# Antibody side-chain swaps against a head decoration protein

The target was a head decoration protein from Negativicutes.

Target sequence: MAELITTTTGVHYDDLIGGTNVSVVTANVAVSGATLARGALLTVTDGTAAASAKGAAANAILAASVVAEDTVATVYVKGQFNRESVIVAEGDDINSHEAELRNVGIYLTSLKG

Starting antibody Fv, with heavy (H:) and light (L:) chains each numbered sequentially: VH: EVQLQQSGAELVKPGASVKLSCTASGFSITGLAIHWVKQRPEKGLEWIGRIFLGKGSIKYDPKFQDKATITADTSSNTAYLQLSSLTSEDTAVYYCAGGRQAYFSYWGQGTTLTVSS VL: DIQMTQSPASLSASVGETVTITCRASGNINNNLAWYQQKQGKSPQLLVYNANYLKDGVPSRFSGSGSGTQYSLKINSLQPEDFGSYYCQHHFKTPLTFGGGTKLEIK

Modelled complex:
């Protein structure tokens, strides 16, 4: 059994965190005009996050959901995250970002083989 | 992939209430913002409001704040739009729409509501 | 609240022509602008997001442009399947208002 459904820590309404072999590191960055769920793949440039466009370089994962009125987002900059739970742009493929994410300390794992 | 399936057409009398549903498949509604949109030919598309369970946020256009109530049920992956005190002005097609981001990547098929005496 | 003013309200053009539809926002929306196409009897479908990004699968003859308060959708070399209505919408702050729409008729 590769994954167990548990209640939650808050939760197991999502399976974003993929393991504990690499410590999670967060940062607070600026954001504007976004409505994004936890797990969104992000491009942070000069301290400002935006959702990664298809094929754009990515370097963070959204830790807590944001709405358009928010001006600050908490993002993961290091850790292990299940590829099935990372939210990418329409038509994009999380696996195409794997090497670049590894280069910044973000490691993709899998919920299922 | 993600699909939004809406409930069927409704014919109701003035003064009644109605509850329309929008069920997502292929993705949890906790990861989507689910929006409701009204369309009458002479008025085009009007945004009613949205529910975003990932933040616990419900927002309405002020025009609909006393007309519409948006709720959701995560166990059935379904969002709802309740319209109260119906009048002929509420006759329209109602769409649910959603996205992983702020724009609407997914649209339901629409529900026709007819308010007629 | 930010209001969207879309023009023209209707437009007739021949197959092969190039057309441009415009939207003006009453305040800066910082490229948080989407374009939708709606064919008769169907739900709207996303064409362009964030002002100038084409949704996957949308033909390259469609393009979005603009910034600040002024935005455009351009359709090069119109095809018969492009007939329908087009709407802009900002997604900057709630309420997420739509433009009044443009009905495109192909002659």
């Amino acid at each position: 059994m590769a994954e167990l459904i548990t209640t939650t820590t808050g939760v197991h309404y999502d399976d974003l965190i993929g393991g504990t072999n690499v410590s999670v590191v967060t940062a607070n960055v600026a954001v504007s005009g976004a409505t994004l769920a936890r797990g969104a793949l992000l491009t942070v440039t000069d301290g400002t996050a935006a959702a990664s466009a298809k094929g754009a370089a990515a370097n963070a994962i959204l830790a807590a959901s944001v709405v358009a009125e928010d001006t600050v987002a908490t993002v993961y900059v290091k850790g292990q995250f299940n590829r099935e739970s990372v939210i990418v742009a329409e038509g994009d493929d999380i696996n195409s970002h794997e090497a670049e994410l590894r280069n910044v300390g973000i490691y993709l794992t899998s919920l299922k083989g | 992939e993600v699909q939004l399936q809406q409930s069927g057409a409704e014919l109701v009398k003035p003064g009644a209430s109605v509850k329309l549903s929008c069920t997502a498949s292929g993705f949890s509604i906790t990861g989507l913002a689910i929006h409701w949109v009204k369309q009458r030919p002479e008025k085009g598309l009007e945004w009613i409001g949205r529910i975003f369970l990932g933040k616990g946020s419900i927002k309405y256009d002020p025009k609909f704040q006393d007309k519409a109530t948006i709720t959701a049920d995560t166990s059935s992956n379904t969002a709802y739009l309740q319209l109260s005190s119906l009048t002929s002005e509420d006759t329209a097609v109602y769409y649910c729409a959603g996205g992983r981001q702020a724009y609407f990547s997914y649209w339901g098929q629409g529900t026709t509501l007819t308010v007629s005496s | 609240d930010i209001q969207m003013t879309q023009s023209p309200a209707s437009l007739s053009a021949s197959v092969g022509e190039t057309v441009t539809i415009t939207c003006r926002a009453s305040g800066n929306i910082n490229n948080n602008l989407a374009w939708y196409q709606q064919k008769q009897g169907k739900s709207p479908q996303l064409l362009v997001y964030n002002a100038n990004y084409l949704k996957d699968g949308v033909p390259s003859r469609f393009s979005g442009s603009g910034s600040g308060t002024q935005y455009s959708l351009k359709i090069n070399s119109l095809q018969p399947e492009d007939f329908g209505s087009y709407y802009c919408q900002h997604h900057f702050k709630t309420p997420l208002t739509f433009g009044g729409g443009t009905k495109l008729e192909i002659k």

Every structure and outcome here came from computer prediction, not from a laboratory measurement.

## 1. H:Arg100Lys

As a variant of the starting antibody, H:Arg100Lys was predicted to be a stronger binder of the target. In CDR-H3, the arginine had rested against target Ile87, and the lysine did the same. Both offer a positive tip on a flexible hydrocarbon stem. The slimmer lysine may have fitted more easily, though the unchanged contact left the gain unexplained. This design became the baseline, the best so far and the parent for further swaps.

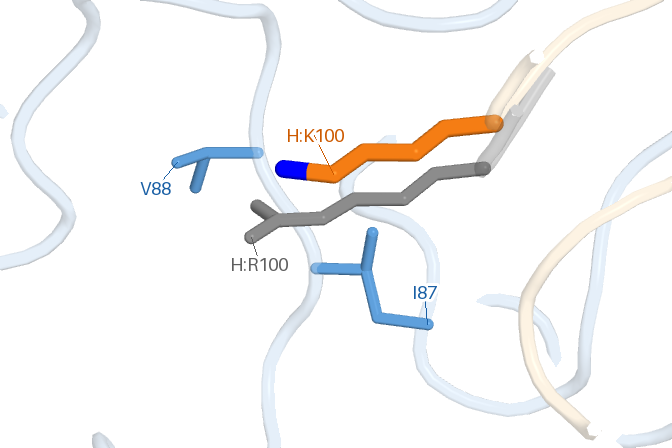
H:Arg100Lys is shown with the old side chain in gray, the new one in orange and target Ile87 and Val88 in blue. These views use one predicted model apiece and draw its polar contacts as dashes; some don't hold up in repeat predictions, and the text doesn't count them.

## 2. H:Tyr106Gln

Against the target, the H:Tyr106Gln form performed far worse than the baseline in the prediction. This CDR-H3 tyrosine had lain against target Glu90 and hydrogen-bonded to it. With glutamine, the antibody could not be placed reliably. Glutamine can also donate hydrogen bonds, so the ring's reach and flat surface probably mattered. The tyrosine stayed.

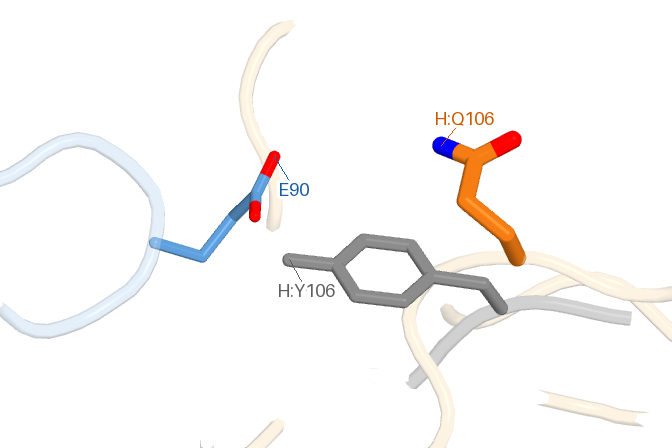
H:Tyr106Gln is shown beside target Glu90.

## 3. H:Phe52Tyr

With H:Phe52Tyr, predicted target binding was sharply diminished. The CDR-H2 phenylalanine had nestled among target Thr35, Leu36, Ala37, Ser65 and Val67, while the variant had no dependable binding arrangement. Tyrosine adds only a hydroxyl, but on this largely nonpolar patch that group may have lacked room or a hydrogen-bond partner. The swap was dropped.

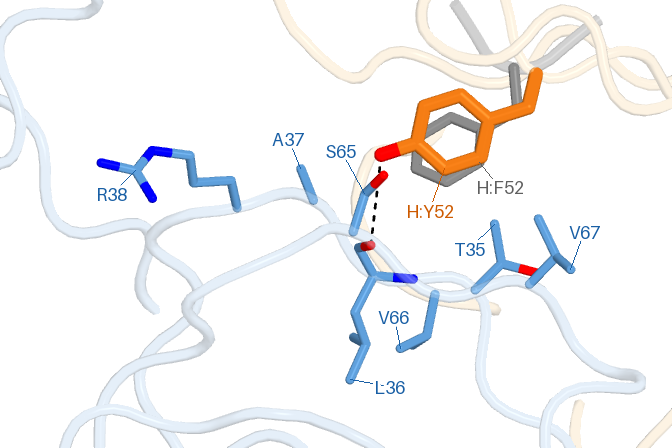
H:Phe52Tyr is shown among target Thr35, Leu36, Ala37, Ser65 and Val67.

## 4. H:Ala102Ser

H:Ala102Ser made the baseline a stronger predicted binder. Like the alanine, the serine in CDR-H3 only grazed target Gly33 and Thr35. Elsewhere, L:Lys93 came to rest against target Glu69, while H:Lys55 lost its hydrogen bond to the backbone of target Ser65. Serine adds polarity with little bulk and may have subtly adjusted the loop, so the benefit was possibly indirect. The swap joined H:Arg100Lys in the baseline.

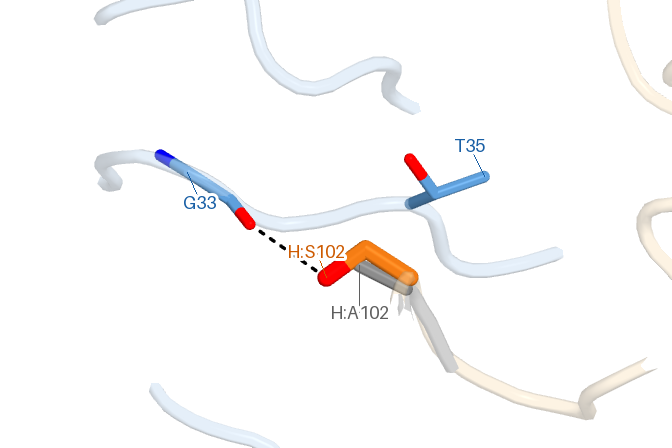
H:Ala102Ser is shown near target Gly33 and Thr35.

## 5. H:Lys100Tyr + H:Ser102Ala

The H:Lys100Tyr + H:Ser102Ala form was computed to perform far worse than the baseline. Lysine had met target Ile87 and serine had skimmed target Gly33 and Thr35, but the new design's placement was uncertain. Since design 1 had tolerated H:Ala102 and differed only at H:100, the tyrosine was the likely cause. A rigid, neutral ring seemed a poor substitute for a flexible, positive chain. Neither swap was kept.

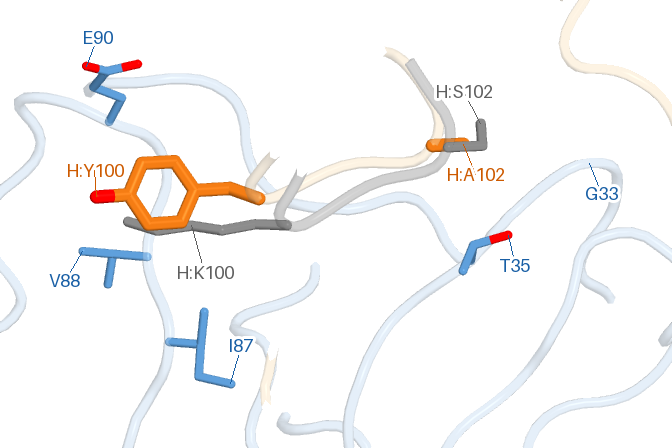
H:Lys100Tyr + H:Ser102Ala is overlaid on the earlier pose, with target Gly33, Thr35, Ile87 and Glu90.

## 6. H:Ser57Phe

For mutant H:Ser57Phe, modelled binding fell steeply. The CDR-H2 serine had made only glancing contact with target Val67. A phenyl ring beside a valine might look favorable, yet no reliable complex emerged. The larger side chain may have crowded the target or its own loop, and the serine was retained.

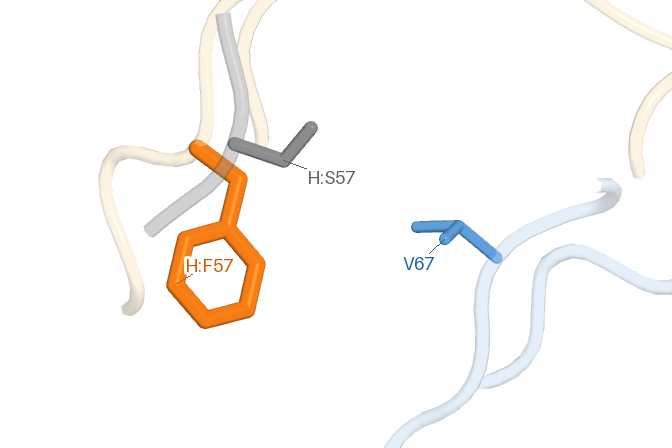
H:Ser57Phe is overlaid on the earlier pose beside target Val67.

## 7. H:Gln101Gly + H:Tyr106Val

Relative to the baseline, H:Gln101Gly + H:Tyr106Val was predicted to be a much weaker binder. In CDR-H3, the glutamine had leaned on target Leu36 and Ala51, and the tyrosine on target Glu90. The variant found no convincing position. Glycine removes a side chain and loosens the backbone, while valine lacks tyrosine's reach and hydroxyl. Either could have done the damage, and both were discarded.

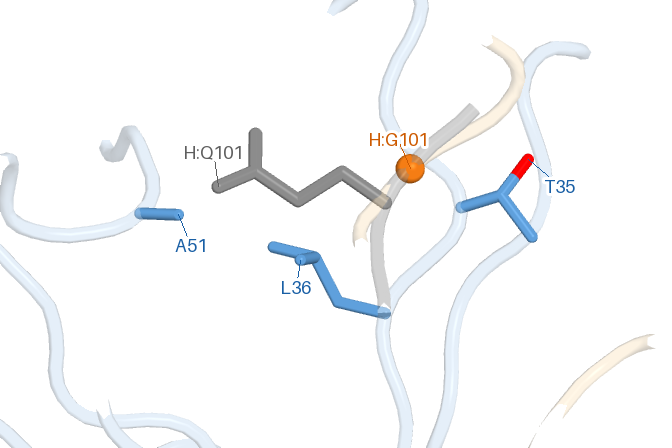
H:Gln101Gly is overlaid on the earlier pose with target Thr35, Leu36 and Ala51.

## 8. H:Ser102Leu

The H:Ser102Leu form fared far worse than the baseline in the model. Serine had just brushed target Gly33 and Thr35, whereas leucine left the binding arrangement unresolved. With alanine and serine both accommodated, this position appeared to need a small side chain. Sparse contact did not necessarily mean spare room. The serine remained.

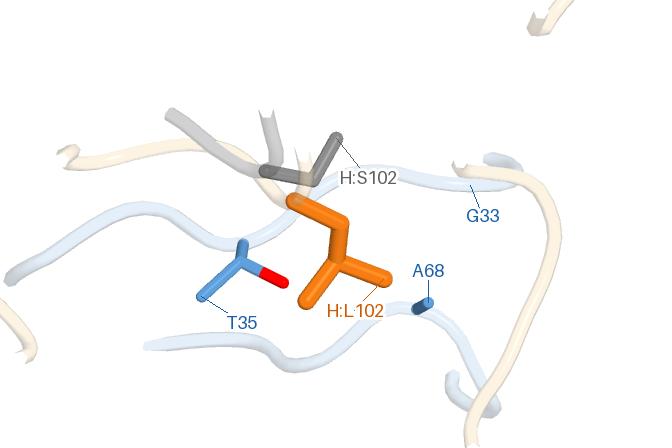
H:Ser102Leu is overlaid on the earlier pose near target Gly33, Thr35 and Ala68.

## 9. H:Phe52Tyr

When H:Phe52Tyr was repeated on the baseline carrying H:Ser102, predicted binding was again greatly diminished. Phenylalanine's fit against target Thr35, Leu36, Ala37, Ser65 and Val67 gave way to an uncertain placement. The same result in both backgrounds strengthened the inference that this patch disfavored the added hydroxyl. Phenylalanine stayed.

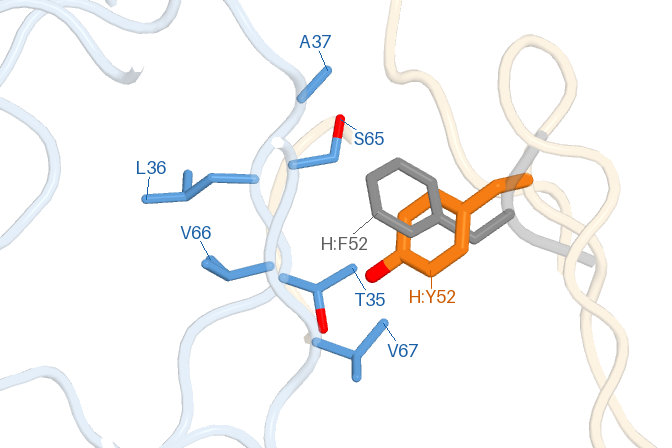
H:Phe52Tyr is overlaid on the earlier pose among target Thr35, Leu36, Ala37, Ser65 and Val67.

## 10. L:Asp56Asn + L:Phe92Arg

As a variant of the baseline, L:Asp56Asn + L:Phe92Arg was a far weaker binder by prediction. In CDR-L2, aspartate's salt bridge to target Lys54 became a hydrogen bond from neutral asparagine. In CDR-L3, phenylalanine had covered target Gly33, but arginine only skirted target Ser32, Gly33 and Ala68.

The antibody also shifted, separating H:Gln101 from target Ala51 and L:Lys93 from target Glu69. The lost charge pair and the lost ring were both plausible causes, but they were not tested separately. Neither swap went forward.

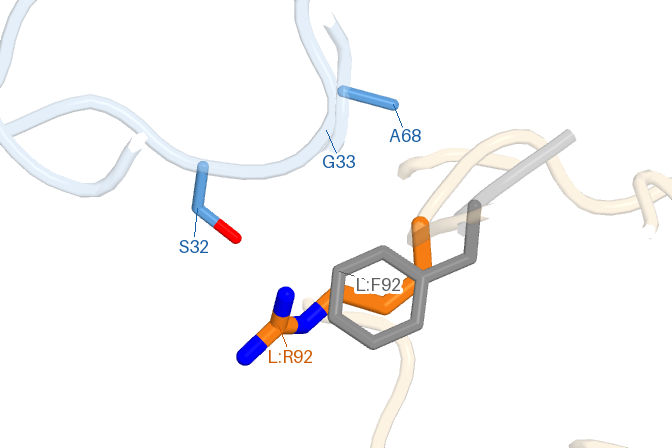
L:Phe92Arg is shown near target Ser32, Gly33 and Ala68.

## 11. H:Phe27Met

Against the target, the H:Phe27Met form was predicted to perform on a par with the baseline. Methionine took over this CDR-H1 phenylalanine's contact with target Ile87. Both are sizeable and hydrophobic, which suggested that an aromatic ring was not essential here. With no clear gain, the baseline kept phenylalanine.

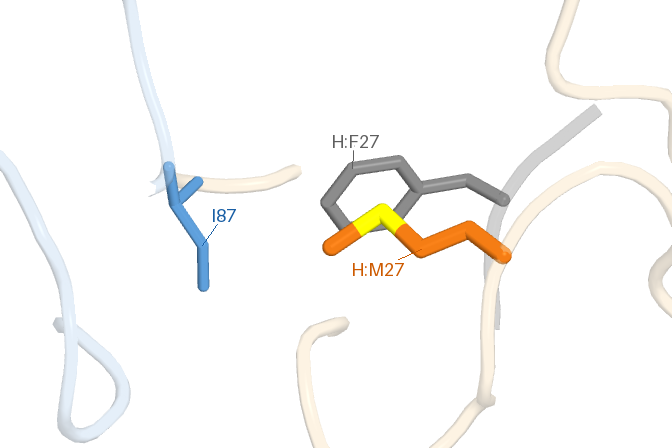
H:Phe27Met is shown beside target Ile87.

## 12. H:Lys100Glu

With H:Lys100Glu, computed binding was severely diminished. Lysine had lain along target Ile87, but glutamate yielded no trustworthy arrangement. The swap shortened the side chain and reversed its charge near target Glu90, where repulsion was plausible. That reading fitted the whole series, in which arginine and lysine were accommodated while tyrosine and glutamate were not. Lysine was retained.

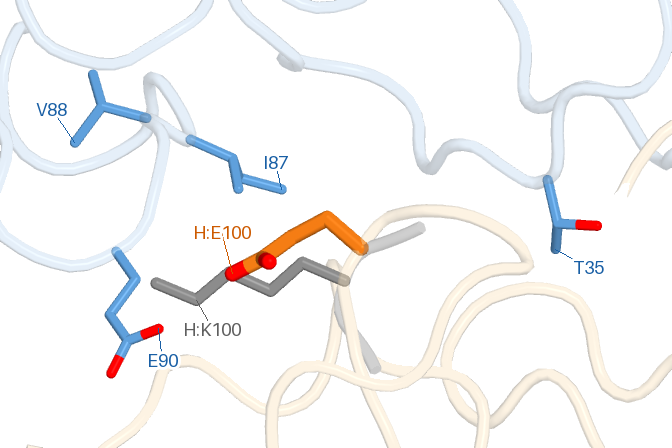
H:Lys100Glu is shown with target Thr35, Ile87, Val88 and Glu90.

## 13. H:Arg50Lys

H:Arg50Lys turned the baseline into a much weaker predicted binder. The CDR-H2 arginine had only lightly touched target Thr35 and Val67, yet the lysine variant could not be positioned with confidence. Those slight contacts did not explain the loss. Arginine's broad guanidinium group may have supported the antibody's own loops. The exchange that had helped at H:100 was rejected here.

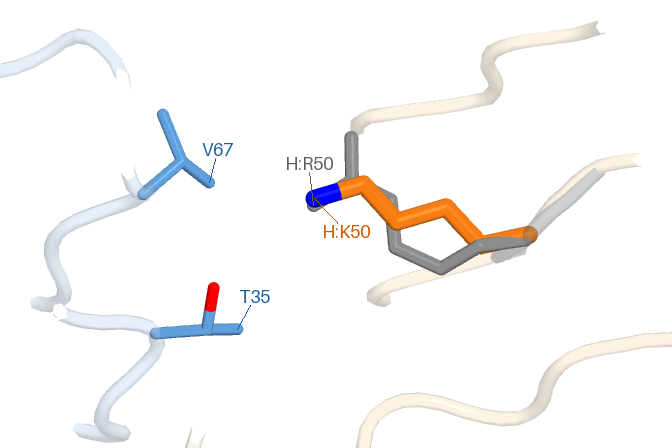
H:Arg50Lys is overlaid on the earlier pose near target Thr35 and Val67.

## 14. H:Gly31Lys + H:Gly54Ala

The H:Gly31Lys + H:Gly54Ala form outperformed the baseline in the prediction. In CDR-H1, glycine had scarcely reached target Ala37, whereas lysine extended to target Ile87. In CDR-H2, alanine preserved the glycine's backbone hydrogen bond to target Ser65 and added a methyl group against target Ala37.

Meanwhile, H:Lys55 regained its hydrogen bond to the backbone of target Ser65, L:Lys93 met target Ala68, and H:Phe52 lost touch with target Ser65. Both swaps supplied side-chain surface where there had been none and may have steadied their loops, though neither could be credited alone. Both entered the baseline.

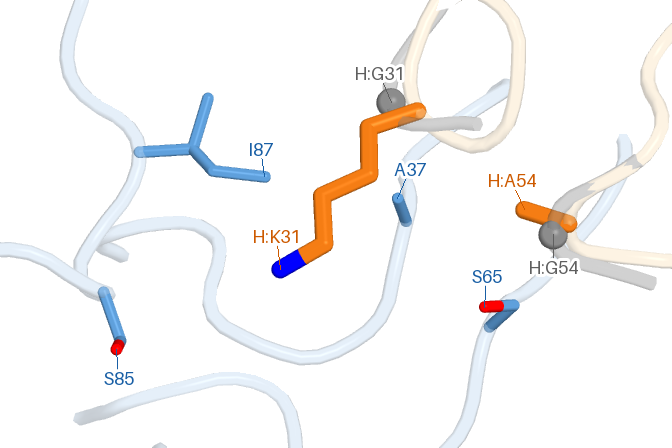
H:Gly31Lys + H:Gly54Ala is shown with target Ala37, Ser65 and Ile87.

## 15. H:Tyr103Leu

For mutant H:Tyr103Leu, predicted target binding was enhanced. The CDR-H3 tyrosine had grazed target Ala89 and Glu90, and the leucine made no consistent target contact at all.

The gains appeared in the light chain, where L:Asn30 and L:Asn32 hydrogen-bonded to target Ser32, and L:His91 to the backbone of target Gly33. In exchange, L:Phe92 left target Gly33 and L:Lys93 left target Ala68. Removing the bulky ring may have let the light chain settle into a better polar fit. The swap was kept.

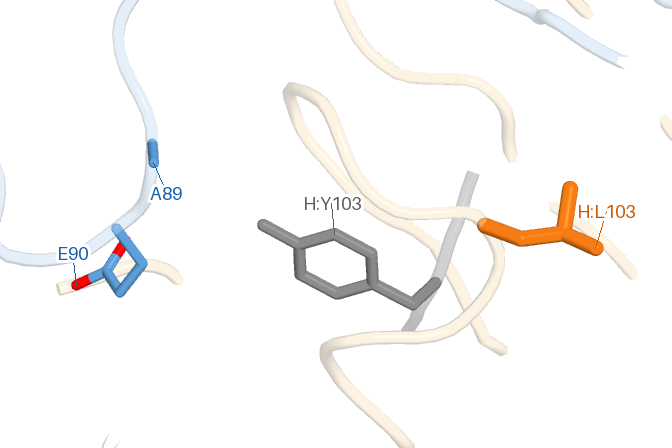
H:Tyr103Leu is shown with target Ala89 and Glu90.

## What the predictions favored

Design 15 was the best overall, carrying H:Gly31Lys + H:Gly54Ala + H:Arg100Lys + H:Ala102Ser + H:Tyr103Leu. It was predicted to bind far better than the starting antibody, with a confidently modelled interface.

Final sequence: VH: EVQLQQSGAELVKPGASVKLSCTASGFSITKLAIHWVKQRPEKGLEWIGRIFLAKGSIKYDPKFQDKATITADTSSNTAYLQLSSLTSEDTAVYYCAGGKQSLFSYWGQGTTLTVSS VL: DIQMTQSPASLSASVGETVTITCRASGNINNNLAWYQQKQGKSPQLLVYNANYLKDGVPSRFSGSGSGTQYSLKINSLQPEDFGSYYCQHHFKTPLTFGGGTKLEIK

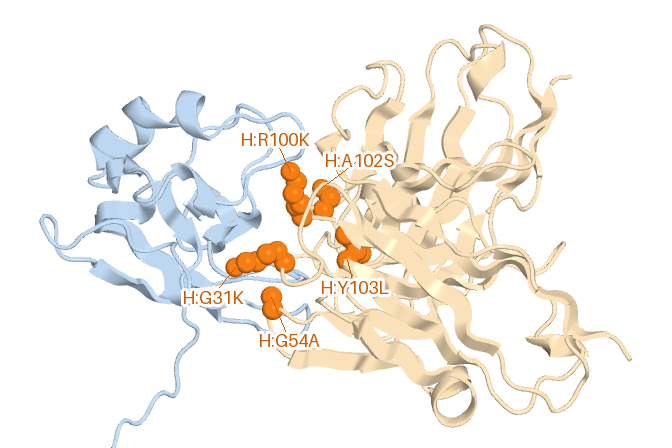
The whole final complex is shown with the target in pale blue, the antibody in pale orange and the changed side chains as orange spheres.

On this mostly loop-built site, the predictions favored nonpolar contacts bordered by well-matched polar groups. H:Phe52 covered target Thr35, Leu36, Ala37 and Val67, with small H:Ala54 alongside. Target Ile87 was met by the lysines at H:31 and H:100 and by a hydrophobic residue at H:27, where phenylalanine and methionine served about equally. H:Gln101 spanned target Leu36, Ala51, Val88 and Ala89, hydrogen-bonding to the backbone of the last.

Charges were complementary in the final model. Target Glu90 formed a salt bridge with H:Lys100 and a hydrogen bond with H:Tyr106, target Asp70 paired with H:Lys55, and target Lys54 paired with L:Asp56. Polar light-chain residues engaged target Ser32 and Gly33, while L:Lys93 and L:Thr94 held target Glu69.

Away from the main contacts, the predictions favored arginine at H:50, serine at H:57 and H:102, and leucine over tyrosine at H:103. They argued against a hydroxyl on the H:52 ring, bulk at H:57 or H:102, an acidic or aromatic residue at H:100, and giving up the tyrosine at H:106.